Minibinder design against CSEP0063

The target was CSEP0063, a putative effector protein from Blumeria.

Target sequence: MKIQNMKWFIALMFTPKFAYADYVFNCYGLDVTRELIRRAYLLSMNGYVPDYPVITSISYLYNNEPIGIFPILGDDETSIAAELYRPFLIWSQSFLDWGVYFLGDNGYEICYKNPAYNGYTFRQIAFGNL

Starting binder sequence: MKKPSPERVKMFKNMLKDIEESDDKEEAISIVEELLESQEGRDDDEWAKYAKEELEELLKKLKSQ

Backbone model:
């Protein structure tokens, strides 16, 4: 019972009255939750998705400093068929700059950030008790 | 012999620090154990070997606190 046994957060899903669509980013209608961000981050360095993480620099992001790029994964997703038209977690080495981006025809575009999360750090969003 | 880039190593260590600094030590231990479990069967991958060593060291540190 591997990473899927993070069920200690999911055991309460048998009580659907606590289910809510609390997004951190929305990418053209796709809600990206705290749990999706946390999962992508924790799996990003593990080789879980072939060819990821991508470690690079992009001239228009974060002053061209080194960044990590890893796809936001659906529940049972262990590989991606295409990179276009889906969300990615992108972070700088310091995590002072990070976000969820949608990869479209013109490159990575920042998704809409829920204002309720303004002022929270990445660590607070991914690992904190909010 | 595929040596990981310094940038990848630093980003990995930042992730380990984020895990270590979480408010819930039992959760931190559980995360590290699950990450170690996900490395099983990948002993011939240089990155997986390095990552496993670092995760084992972090696990020992967390359990000693």
């Amino acid at each position: 019972m591997k990473i899927q046994n993070m069920k200690w957060f999911i055991a309460l899903m048998f009580t659907p009255k606590f289910a809510y669509a609390d997004y951190v980013f929305n990418c053209y209608g796709l809600d990206v939750t705290r749990e999706l961000i946390r999962r992508a981050y924790l799996l990003s360095m593990n080789g879980y998705v072939p060819d990821y993480p991508v470690i690079t620099s992009i001239s228009y992001l974060y002053n061209n400093e080194p960044i990590g790029i890893f796809p936001i994964l659906g529940d049972d997703e262990t590989s991606i068929a295409a990179e276009l038209y889906r969300p990615f977690l992108i972070w700088s080495q310091s995590f002072l700059d990070w976000g969820v981006y949608f990869l479209g025809d013109n490159g990575y575009e920042i998704c809409y950030k829920n204002p309720a999360y303004n002022g929270y750090t990445f660590r607070q969003i991914a690992f904190g008790n909010l | 012999m595929k040596k990981p880039s310094p940038e990848r190593v630093k980003m990995f260590k930042n992730m380990l620090k984020d895990i270590e600094e979480s408010d819930d030590k039992e959760e931190a231990i559980s995360i590290v154990e699950e990450l170690l479990e996900s490395q099983e069967g990948r002993d011939d991958d240089e990155w997986a070997k390095y990552a496993k060593e670092e995760l084992e060291e972090l696990l020992k540190k967390l359990k000693s606190q």

All structures and effects on binding described here came from computational prediction, not from laboratory measurement.

1. With M11E and E37Y in the binder, predicted binding weakened sharply. In the starting design, M11 on helix 1 had rested against target I55, I67 and Q93, while E37 on helix 2 had no lasting contact. The variant could not be placed reliably, possibly because a charge suited that largely nonpolar patch poorly. The starting design remained the template, the best design so far.

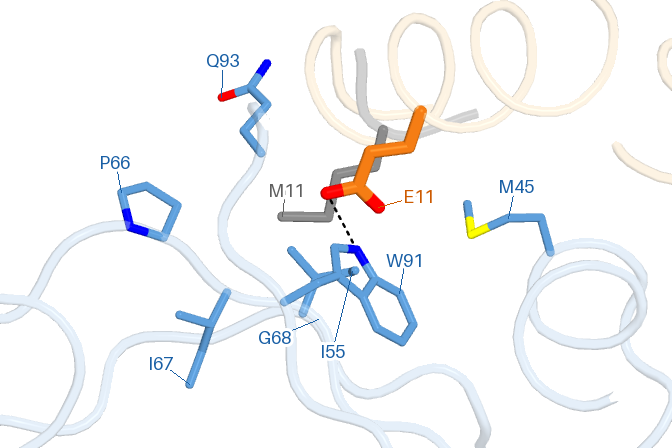
M11E near target I55, I67 and Q93, with the old side chain in gray, the new one in orange and target residues in blue. In every panel, a dashed line is a polar contact in that particular model; only those that persist from model to model count as bonds in the text.

2. It seemed that R8N and E37K, when placed in the template, were highly unfavorable to predicted binding. Binder R8 had only grazed target P53 and I55, and E37 had no steady partner, so the old contacts did little to explain why no dependable binding mode emerged. Both mutations were dropped.

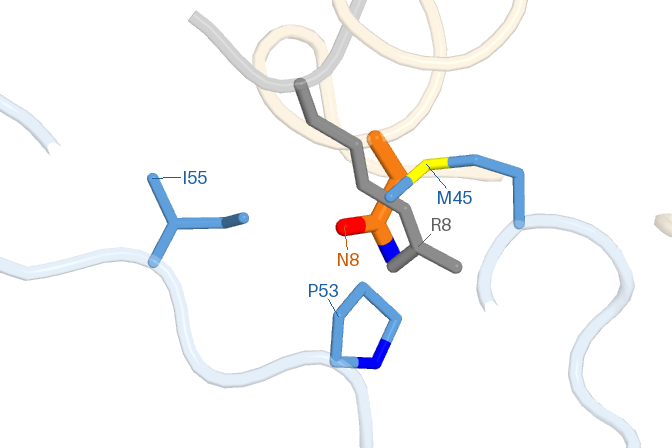
R8N beside target M45, P53 and I55.

3. Predicted binding after I31T and S38Q: improved. On helix 2, T31 settled against target L42, which isoleucine had only brushed. Q38 kept serine's hydrogen bond to target N46 and, being longer, also reached target Y48. Binder L35 and Q39 gained hydrogen bonds to N46, while binder M15 lost contact with target M45. Either mutation could have been responsible, and both entered the template.

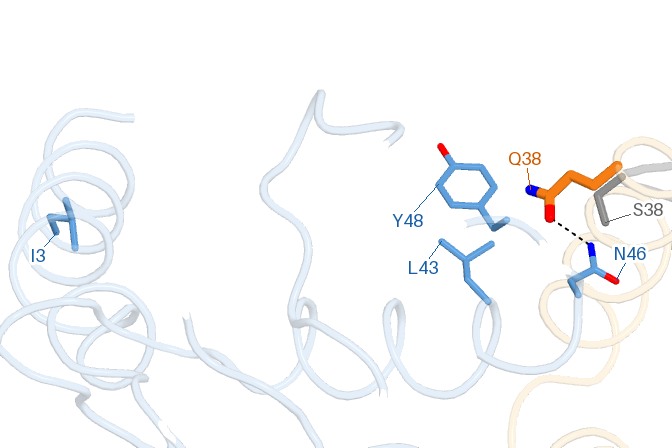
S38Q among target L43, N46 and Y48.

4. The K25P and Q39Y variant was expected to bind more tightly than the template. Y39 gave up glutamine's hydrogen bonds to target N46 but still lay against it, and bonded to the backbone of target M45 instead. Binder R8 also gained a hydrogen bond to that backbone, and T31 gained one to target R38. Position 25 had no lasting contact either way, though proline may have steadied the start of helix 2. Both mutations were carried forward.

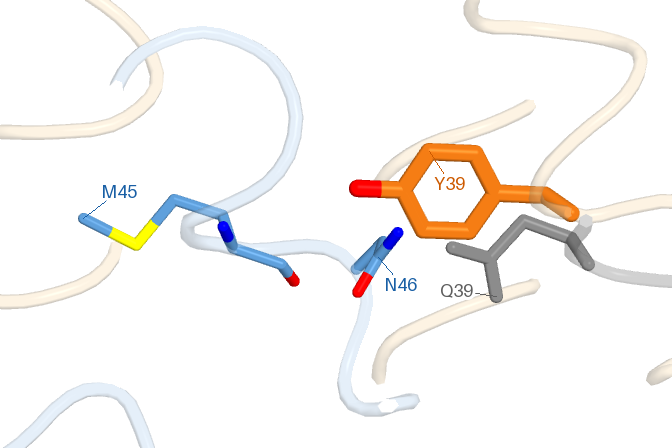
Q39Y next to target M45 and N46.

5. With E7F and E21D, modelled binding fell steeply. Binder E7 had touched target P66, and F7 extended this to I55, I67 and Q93. However, binder M11 lost target P66, I67 and G68 while gaining W91, suggesting that the ring had displaced it. The shorter D21 retained the salt bridge to target R123. The template was unchanged.

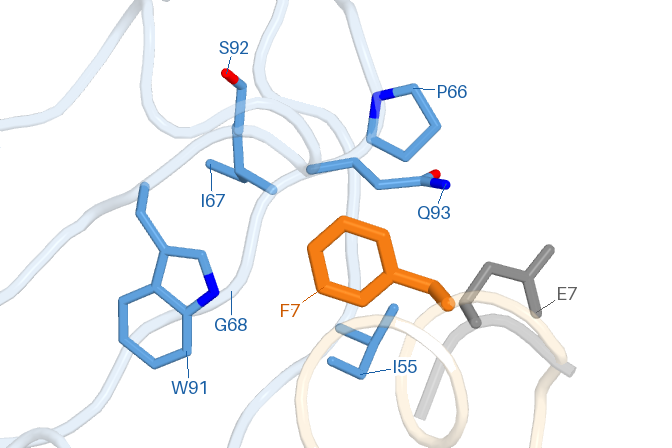
E7F with target I55, P66, I67 and Q93.

6. E7N and R42S appeared very unfavorable to predicted binding and were discarded. N7 stayed against target P66 and added a hydrogen bond to Q93. In the binder loop after helix 2, S42 lost arginine's hydrogen bond to the target N46 backbone and its contact with Y48, probably for lack of reach. The backbone of binder Q38 also lost its bond to Y48.

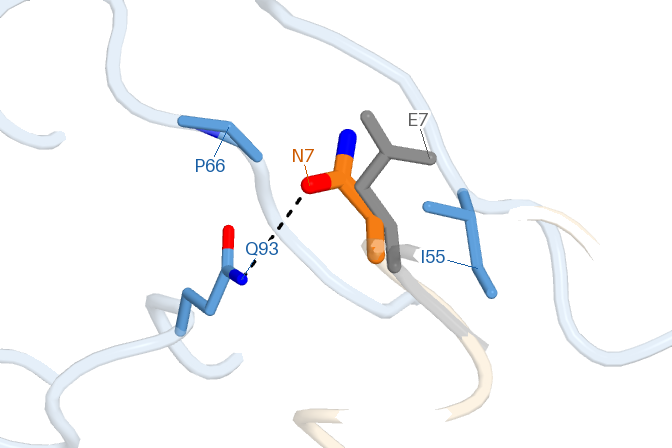
E7N near target I55, P66 and Q93.

7. Computed binding after M11V and M15Y: greatly reduced. In the template, M11 had nestled among target M45, I55, P66, I67, G68 and Q93, and M15 had lain against target Y41 and L42. The variant had no trustworthy placement. A short, branched valine and a bulky tyrosine may have fitted poorly where flexible methionines had followed the surface. Neither was kept.

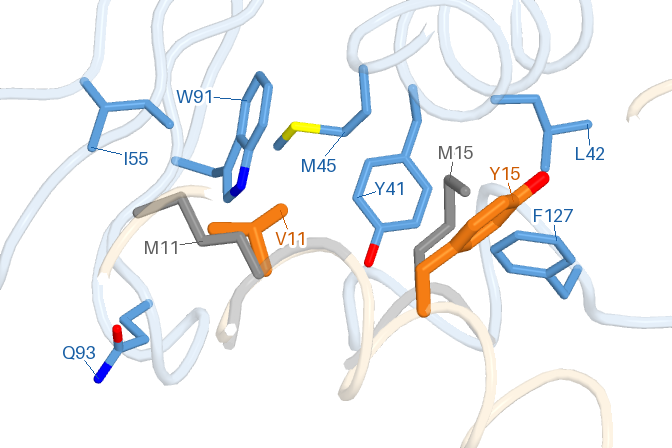
M11V and M15Y laid onto the template's pose, with target Y41, L42, M45 and I55.

8. The R8Q and R42K variant was predicted to bind far less tightly than the template, and was set aside. Q8 contacted target M45 and I55 but lacked arginine's hydrogen bond to the M45 backbone. K42 still bonded to the target N46 backbone, yet lost contact with target Y48, and the binder Q38 backbone lost its bond there too. Lysine preserved the charge but apparently could not reproduce arginine's broad, flat tip.

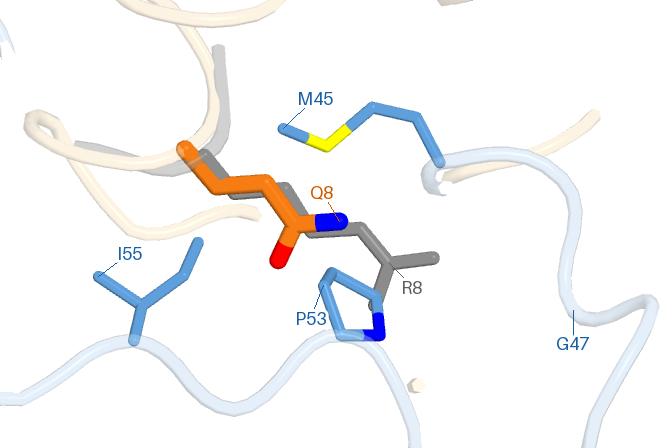
R8Q beside target M45, G47, P53 and I55.

9. With L35M and R42E, predicted binding dropped heavily, so the template stood. M35 only skimmed target L42, against which leucine had sat closely. E42 made no stable contact, giving up target N46 and Y48, and the bond from the binder Q38 backbone to Y48 disappeared. Unlike arginine, glutamate could not donate a hydrogen bond to a backbone carbonyl, which may have contributed.

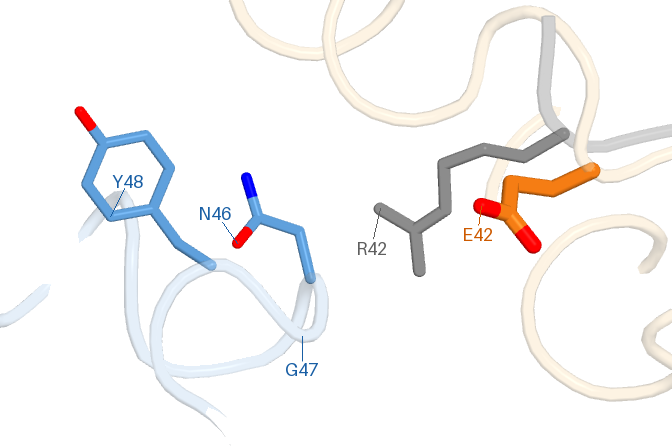
R42E with target N46, G47 and Y48.

10. Placed in the template, Y39D and R42M seemed unfavorable to modelled binding. D39 lost tyrosine's contacts with target M45 and N46. M42 merely brushed target N46 and G47, suggesting that length without a hydrogen bond donor was not enough to hold this loop. Both mutations were rejected.

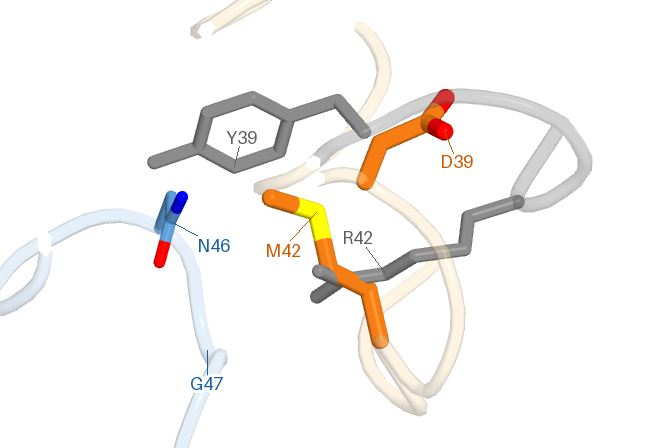
R42M and Y39D near target N46 and G47, with the old binder laid onto the new pose.

11. Predicted binding after R8T and D18N: reduced. T8 touched target M45 and I55 without arginine's hydrogen bond to the M45 backbone. N18 preserved aspartate's contacts with target Y41 and F127, but traded the salt bridge to R123 for a hydrogen bond. A new salt bridge between binder E34 and target R38 apparently did not compensate. Either mutation might have caused the decline, and the template stayed as it was.

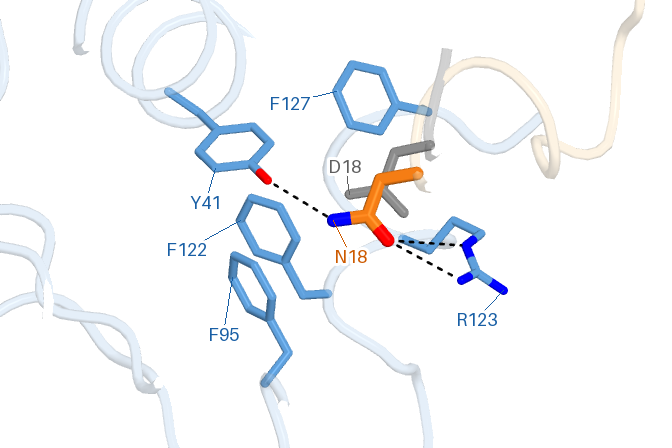
D18N among target Y41, R123 and F127.

12. The E7W and E21W variant was expected to bind less tightly than the template, and was not adopted. W7 spread over target M45, I55, I67, G68 and W91, while W21 exchanged a salt bridge to target R123 for packing along R123, Q124, F127 and G128. Binder R8 and M11 both lost target I55, so the added bulk may have disrupted more than it supplied.

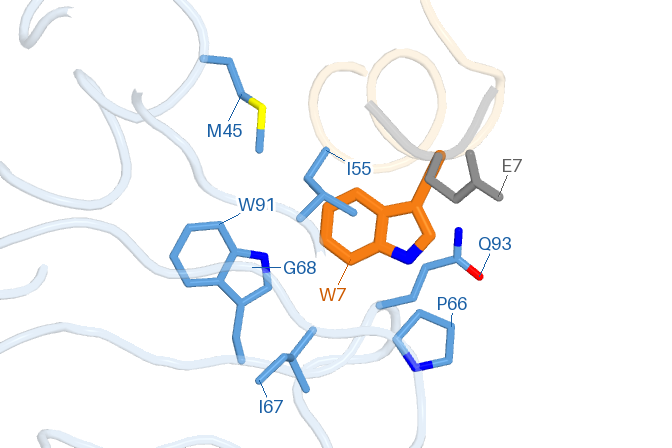
E7W with target M45, I55, I67 and W91.

13. With E7L and R42K, computed binding weakened greatly. L7 added target I55 to its P66 contact, but binder M11 lost P66, again hinting at competition for space. This time K42 only grazed target N46 and G47, without arginine's hydrogen bond or its contact with target Y48. Neither mutation was retained.

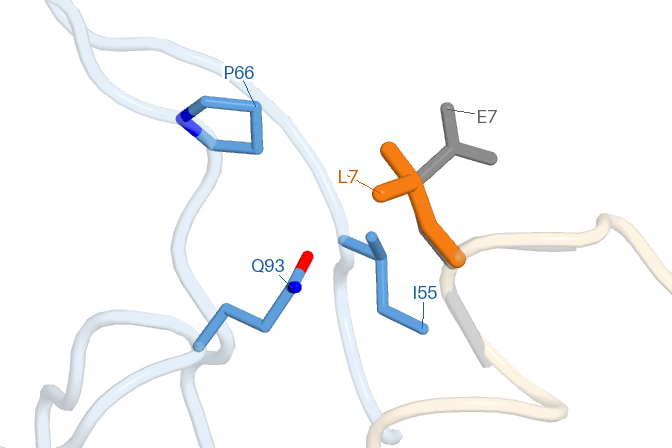
E7L beside target I55, P66 and Q93.

14. It seemed that E7D and F12R were strongly unfavorable to predicted binding. D7 added a hydrogen bond to target Q93, and R12, still against target M45 as phenylalanine had been, bonded to its backbone and to N46. Meanwhile, binder R8, T31 and Q38 lost hydrogen bonds to target M45, R38 and Y48, respectively. The new bonds may have come at the expense of the old, and the template was kept.

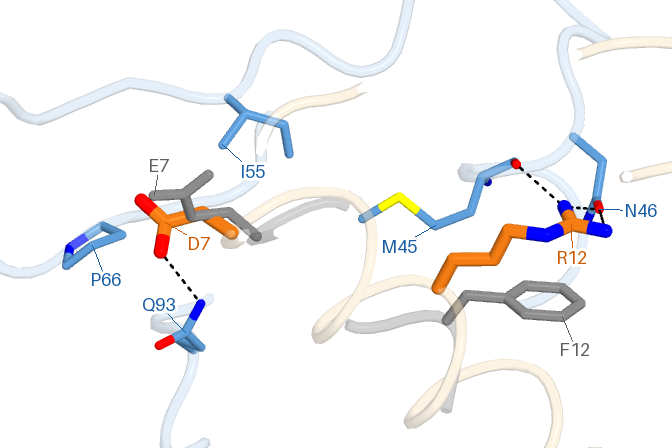
E7D and F12R with target M45, N46, P66 and Q93.

15. Modelled binding after K10A and D18N: improved. A10 retained only a trace of lysine's contact with target Q93, and N18 again hydrogen bonded to target Y41 and R123 while resting against F127. Binder R8 and M15 gained packing with target M45, and binder M1 reached target G47. The contrast with trial 11 suggested that R8T had hurt there, that K10A helped here, or both. This variant became the template.

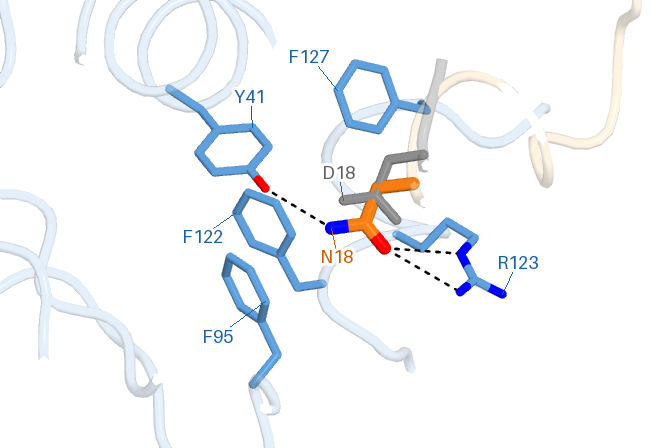
D18N near target Y41, F95, R123 and F127.

16. The F12I and I19V variant was predicted to bind much less tightly than the template, and was dropped. F12 had leaned on target M45 and I19 on target F127. Both replacements were hydrophobic but smaller and may have left gaps, although the variant's position was too uncertain to show this.

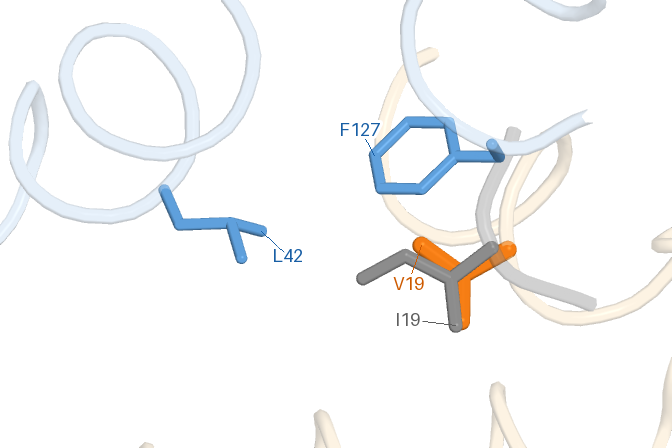
I19V laid onto the template's pose, beside target L42 and F127.

17. With M15W and Q38W, predicted binding deteriorated severely. Binder M15 had fitted among target Y41, L42 and M45, while Q38 had touched target L43 and hydrogen bonded to N46. No reliable complex emerged, perhaps because the large rings overcrowded these sites. The template was left alone.

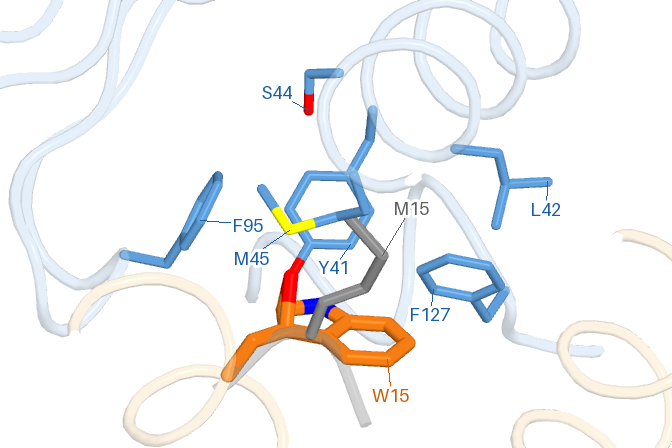
M15W among target Y41, L42, M45 and F95.

18. R8T and D24S appeared unfavorable to computed binding and were not carried forward. As in trial 11, T8 lay against target M45 and I55 but lost the hydrogen bond to the M45 backbone, a plausible cause of both declines. S24 gave up a faint contact with target N129, although neighboring binder D23 picked up target G128 and N129.

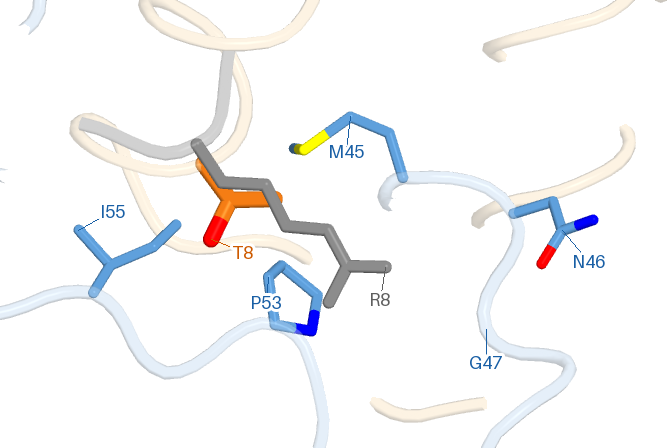
R8T next to target M45, N46 and I55.

The best design overall came from trial 15 and carried K10A, D18N, K25P, I31T, S38Q and Q39Y. It was predicted to bind far better than the starting design, with a confidently modelled interface.

Final binder sequence: MKKPSPERVAMFKNMLKNIEESDDPEEAISTVEELLEQYEGRDDDEWAKYAKEELEELLKKLKSQ

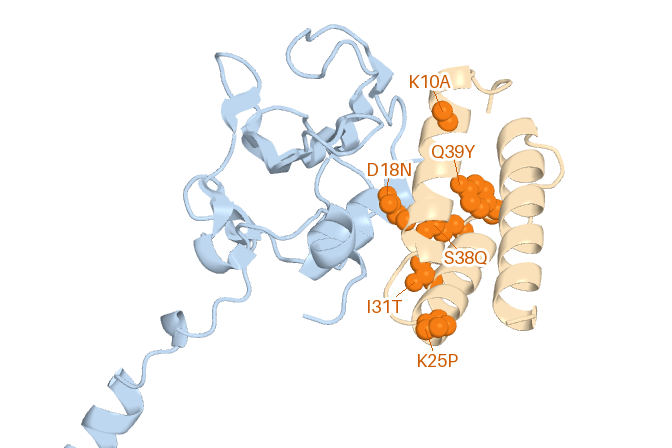
The whole final complex, with the target in pale blue, the binder in pale orange and side chains that differ from the start as orange spheres.

Overall, the predictions favored a hydrophobic face on helix 1, with flexible methionines at 11 and 15, an aromatic ring at 12 and isoleucine at 19, covering target Y41, L42, M45, I55, I67 and F127. Beside this face, they favored polar partners for target R123: a hydrogen bonding residue at 18, which did not need a charge, and glutamate at 21. On helix 2, T31 and L35 met target L42, while T31 and E34 engaged target R38. Around the target's M45 and N46 loop, the preference was for long side chains able to donate hydrogen bonds, namely binder R8, Q38, Y39, R42 and W47.

The predictions disfavored variants that replaced R8 or R42, shrank or charged the hydrophobic face, or put large rings at 15. Every variant that replaced binder E7 also fared worse, even when it gained contacts. Because mutations came in pairs, these preferences for individual positions remained inferences.